Shaping a minibinder against a thioesterase domain

The starting design is a 63-residue minibinder that lays its first helix across strands and neighbouring loops of a thioesterase domain-containing protein from Silvanigrellaceae. Its second and third helices add contacts alongside. All structures here are modelled, so read every effect on binding as a prediction, not a measurement.

Target: MSKNKIEIGTQKSLFLYETKVRVGDLNYANHLGHDNLIKIIHDVRMSFLEKYNLGEINLEMNIGLIIANLNINYLGQSYLNDLLKINVFPGEIFNSSFEILYKIENQKELISICSTTMVCCDINKKRPVRIPEIFLKVLKYENFI

Starting design: MYVYEFKNKDAGFAFNALLNAFPDLVEEYNVVEYTAEDGIYRVYFESEEDREAFAEYAEDFDQ

Each round makes substitutions in the template, the best binder so far.

Q: Binder F13 rests on target A68, T117 and V119, and its helix 1 neighbour A17 also meets A68. Is F13I+A17Q an improvement?

A: No, a large predicted regression. The variant has no reliable placement, so contacts cannot explain the loss.

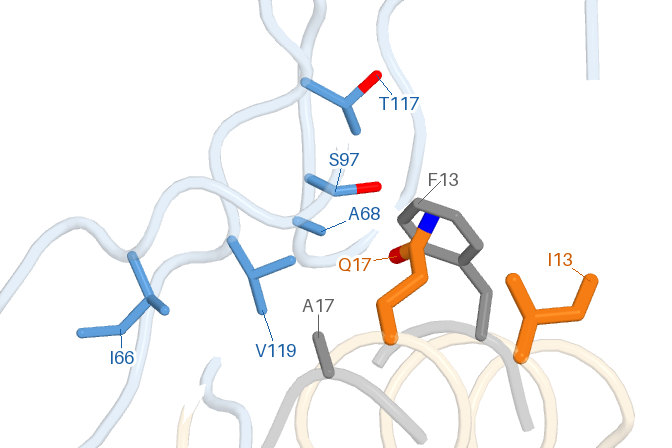
F13I+A17Q by target A68, T117 and V119, with old side chains gray, new ones orange and target residues blue. Throughout, dashed lines are the polar contacts of just the one model drawn; only those that persist from model to model count as bonds in the text.

Q: Binder F15, also in helix 1, leans on target P128. Does F13R+F15Q raise binding?

A: It doesn't; predicted binding falls sharply, with no dependable pose. A charged arginine may suit the largely nonpolar patch around target A68 poorly.

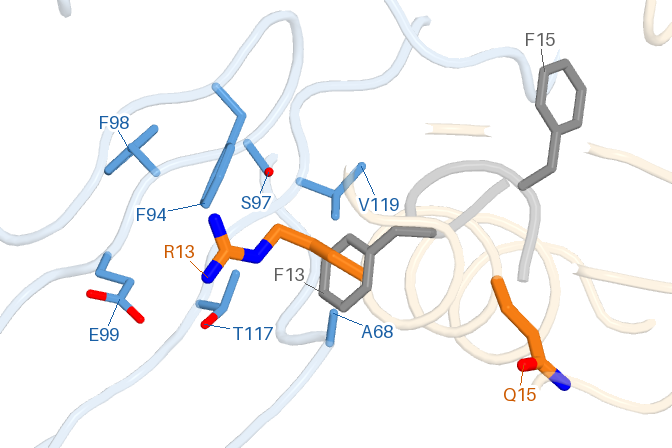
F13R+F15Q overlaid on the template's pose, near target A68, F94 and V119.

Q: Binder A21 sits against target I66, down the helix from F13. Keep, cut or indifferent on F13W+A21K?

A: Cut; modelled binding worsens. K21 still touches I66, while W13 keeps target T117 but trades A68 and V119 for F94. The larger ring may not fit the original spot.

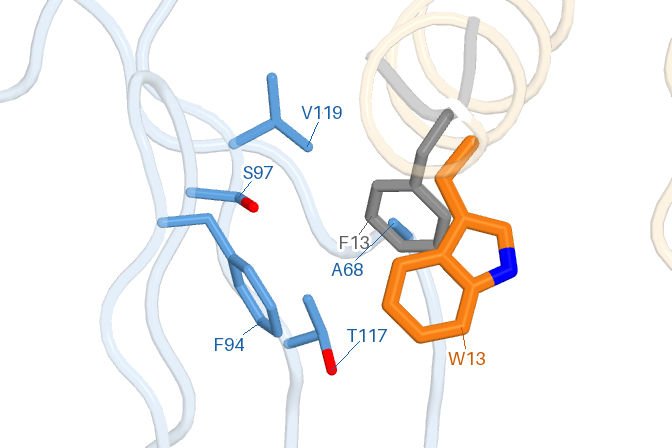
F13W beside target A68, F94 and T117.

Q: Binder L18, in helix 1, nestles among target I66, C121 and K126 to P128. Binder F61, in helix 3, meets target S96, P128 and V129. Does L18F+F61Y improve on that?

A: No, it is predicted to be far worse, and no convincing complex emerges. Crowding at position 18 is one possibility.

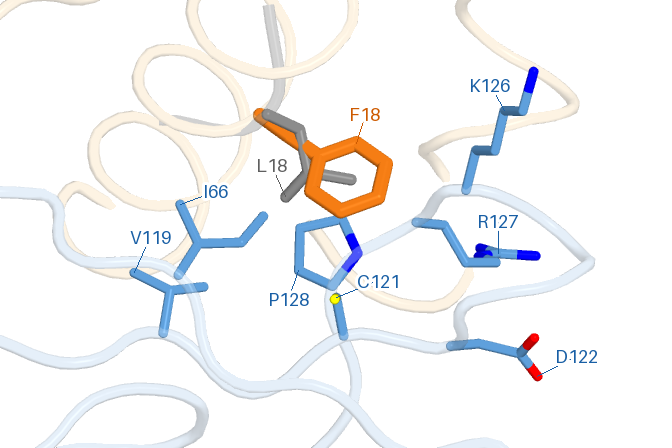
L18F among target I66, C121 and P128.

Q: Binder Y57, in helix 3, lies against target R127 and hydrogen bonds with it and the K126 backbone. Does changing it along with the enclosed leucine, as L18W+Y57W, raise binding?

A: It doesn't; expected binding drops steeply. Added bulk is again a suspect, though there is no trustworthy pose to check.

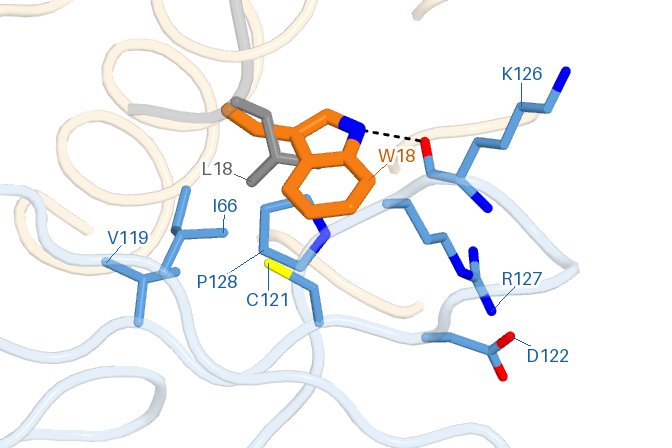
L18W among target I66, C121 and K126.

Q: What is the call on F15I+Y57M, which replaces the rings touching target P128 and R127?

A: Indifferent; predicted binding is about flat. I15 and M57 keep those packing partners, although the tyrosine's hydrogen bonds vanish. Neither ring seems essential here.

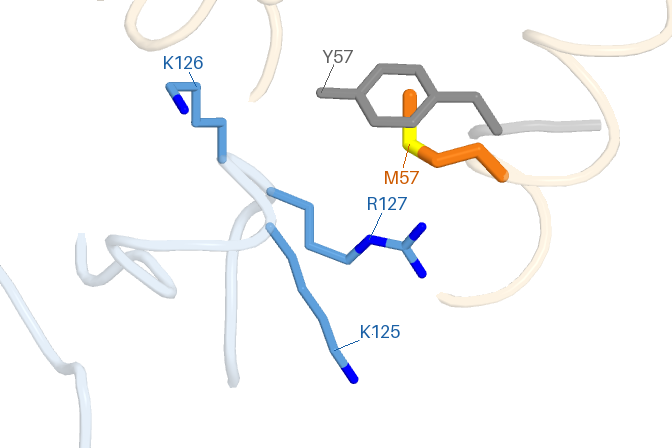
Y57M beside target K125, K126 and R127.

Q: Binder A14, in helix 1, touches target P128, next to Y57's partner R127. Is A14E+Y57R an improvement?

A: No, a predicted regression. E14 gains hydrogen bonds to target S96 and S97, but R57 keeps only a backbone hydrogen bond to R127. Placing arginine beside arginine, or partly burying glutamate, may outweigh the gain.

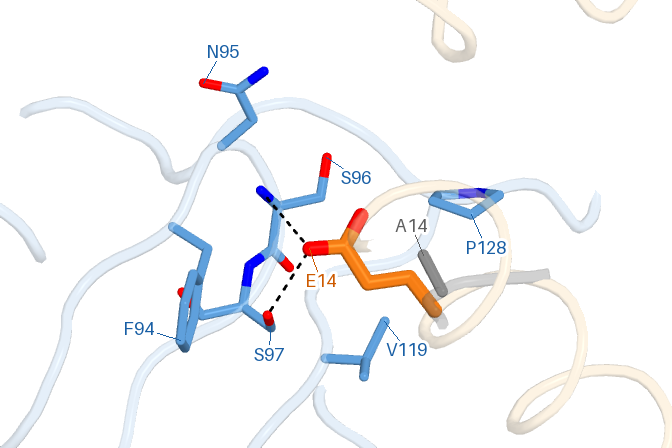
A14E near target S96, S97 and P128.

Q: Binder D10, in helix 1, touches target F94, while D24, in helix 2, forms a salt bridge with target K126. Does D10E+D24E raise binding?

A: It does in the prediction, and this becomes the template. E10 hydrogen bonds to the target backbone at N95, S96 and S97, and to the S96 side chain. E24 keeps its salt bridge, and binder D60 gains one with target R127. Glutamate's extra reach at position 10 is the likeliest explanation, though neither substitution is tested alone.

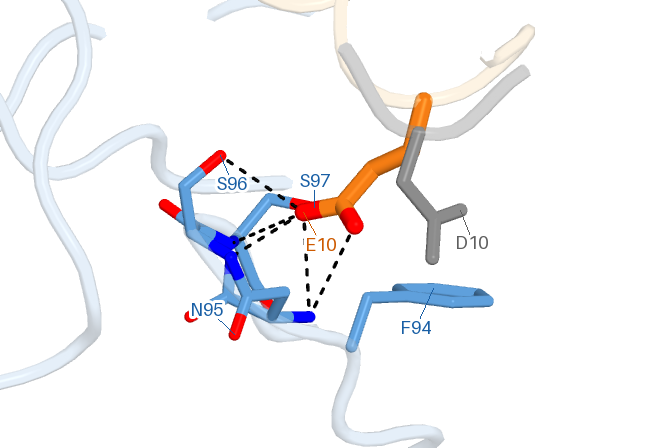
D10E beside target F94, N95, S96 and S97.

Q: Binder A14 now touches target V119 and P128, and F61 touches target R127 and P128. Keep, cut or indifferent on A14V+F61L?

A: Indifferent; computed binding hardly moves, so the template stays. V14 keeps alanine's partners and L61 retains P128, suggesting that this pose tolerates modest nonpolar swaps.

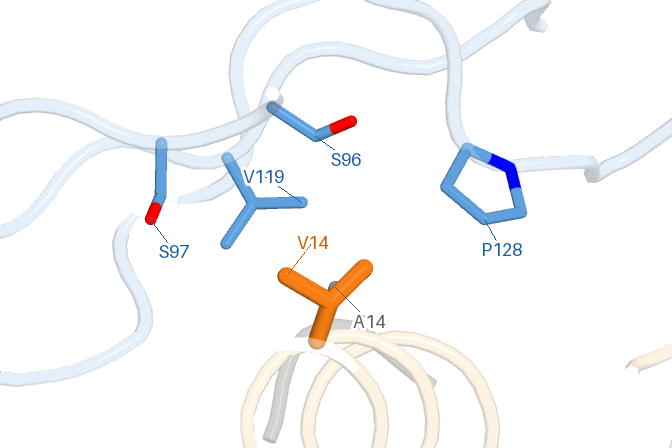
A14V near target V119 and P128.

Q: L18G+F61L removes the side chain lodged among target I66, C121 and P128, and replaces the ring on R127 and P128. Is it an improvement?

A: No, a modelled regression. G18 only grazes P128, and the binder shifts. L61 reaches target N95, V129 and R130, while E10 loses its bonds to the N95 and S96 backbone. The new contacts apparently fail to repay the losses.

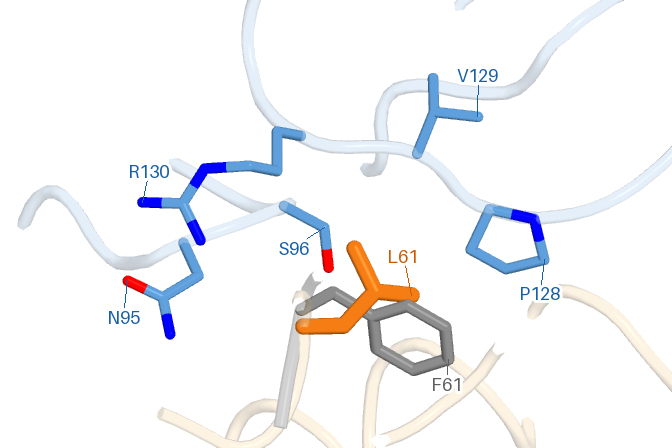
F61L near target N95, V129 and R130, with the old binder overlaid on the new pose.

Q: L18Q+Y57R alters that same enclosed leucine and the tyrosine on target R127. Does it raise binding?

A: It doesn't; predicted binding is far lower. Q18 hydrogen bonds to the target K126 backbone but loses I66 and P128, and R57 no longer packs against R127. A polar amide probably suits this site poorly, and like charges may again repel.

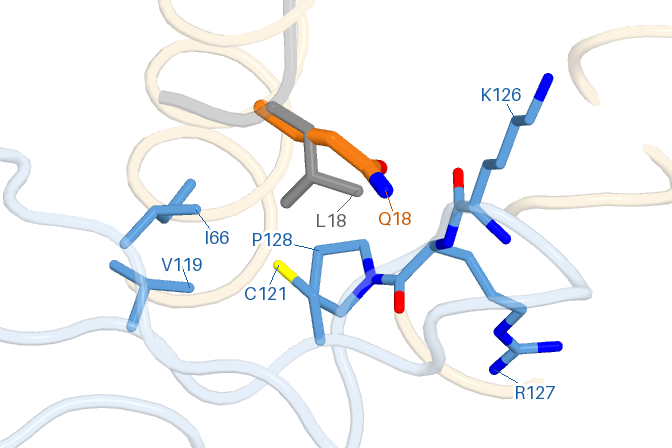
L18Q among target I66, C121 and K126.

Q: Binder E10 holds the target backbone from N95 to S97, and F13 rests on target A68 and T117. What is the call on E10D+F13H?

A: Cut; expected binding worsens greatly. D10 retains only target F94, and H13 only A68. Shorter reach and a more polar ring could both contribute.

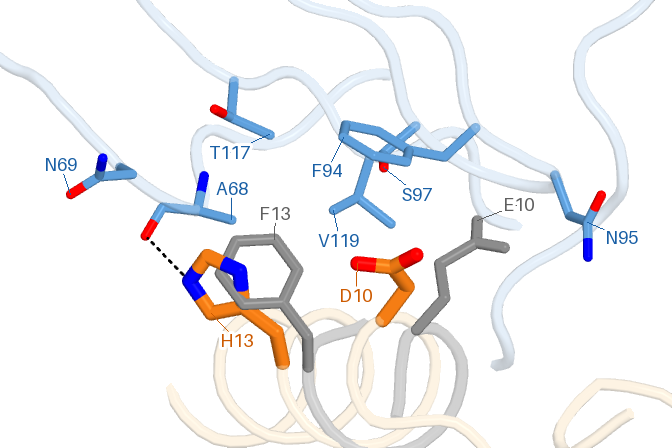
E10D+F13H near target A68, F94 and N95.

Q: Binder F13 covers target A68 and T117, while L18 spans target I66, C121 and K126 to P128. Is F13L+L18G an improvement?

A: Yes, a predicted improvement, and the new template. L13 keeps A68, and G18 merely brushes I66 and P128. The binder shifts, bringing its F22 against target R127 and its E28 into a salt bridge there, although E10 loses some hydrogen bonds. Since L18G fared worse alongside F61L, trimming positions 13 and 18 together may be what lets the helix settle.

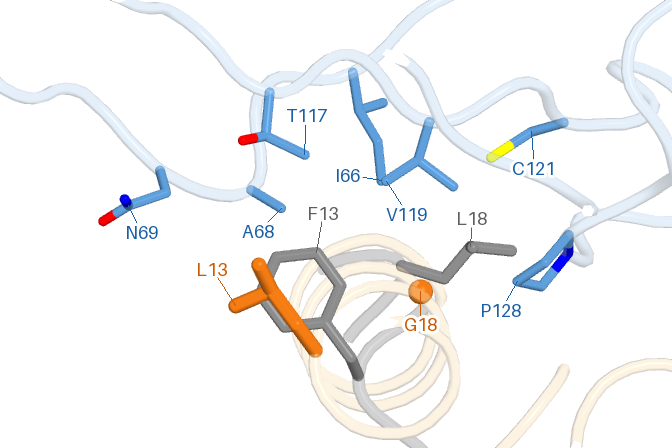
F13L+L18G near target I66, A68 and P128.

Q: Binder A14 now meets target V119. F61 lies on target S96, V129 and R130, with a backbone hydrogen bond to N95. Does A14V+F61L raise binding here?

A: It doesn't; modelled binding falls sharply. V14 adds target S96 and P128, while L61 touches only P128. This pair was neutral earlier, so the shifted helix may leave less room for branched valine.

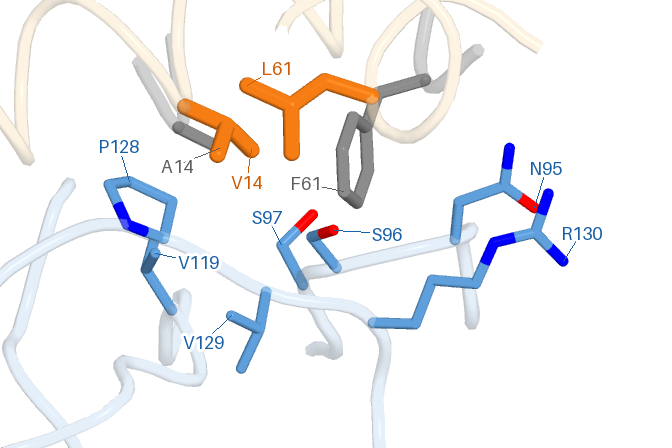
A14V+F61L near target S96, V119 and P128.

Q: Binder K9, in helix 1, has no lasting target contact, whereas F61 lies against target S96, V129 and R130. Keep, cut or indifferent on K9P+F61L?

A: Cut; predicted binding is far worse. P9 makes no steady contact either, and L61 keeps the bond to target N95 while touching P128 and V129. The contacts explain little, but proline may disturb the helix.

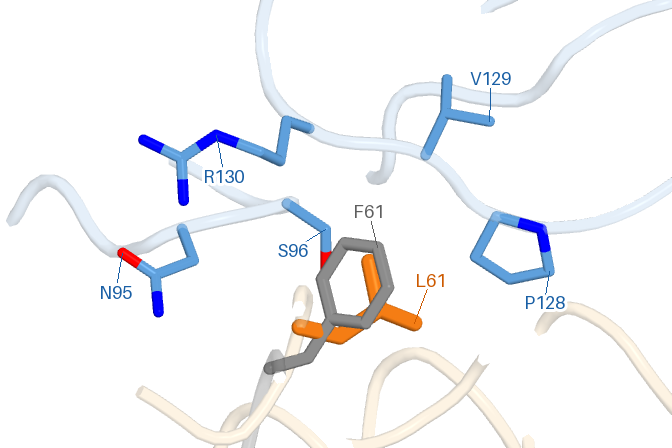
F61L near target N95, P128 and V129.

Q: Binder F15 leans on target P128, and F61 still meets target S96, V129 and R130. Is F15Q+F61L an improvement?

A: Yes, predicted binding improves, and both substitutions stay. Q15 keeps P128, and L61 holds V129, R130 and the bond to N95. Binder F22 gains target I66 and binder L25 gains R127, though E28's salt bridge goes. The fit may be snugger, but F61L's mixed history suggests that its effect depends on its partners.

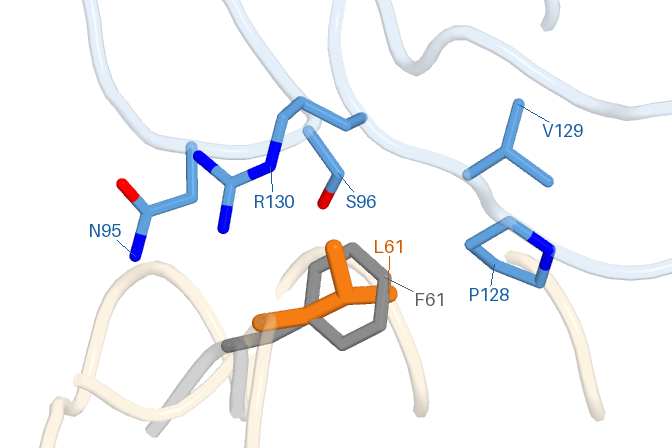
F61L near target N95, V129 and R130.

The best design carries D10E+F13L+F15Q+L18G+D24E+F61L. It has a confidently modelled interface and is predicted to bind far better than the start.

Final design: MYVYEFKNKEAGLAQNAGLNAFPELVEEYNVVEYTAEDGIYRVYFESEEDREAFAEYAEDLDQ

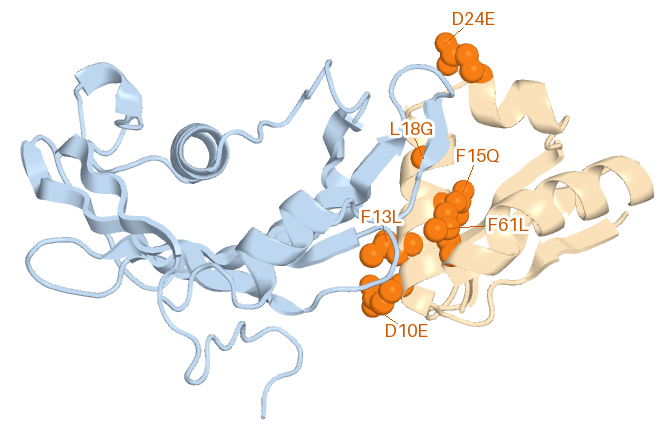
The final complex, with the target pale blue, the binder pale orange and changed side chains as orange spheres.

For this target, the predictions favor a compact, nonpolar face against the strands: binder L13 and A17 on target A68, A14 on V119, and A21 and F22 on I66. Glycine at binder position 18 is favored when paired with L13, and leucine at 61, against target V129 and R130, when paired with Q15.

Around that face, they favor glutamates at binder positions 10 and 24, beside target F94 and K126. Binder L25, Y29 and Y57 gather around target R127, and binder D60 forms a salt bridge with R130.

The things to avoid, all inferred from paired substitutions, are aromatics or glutamine at binder position 18, oversized or polar residues at 13, arginine at 57, proline at 9, and extra bulk at 14 once the helix has shifted.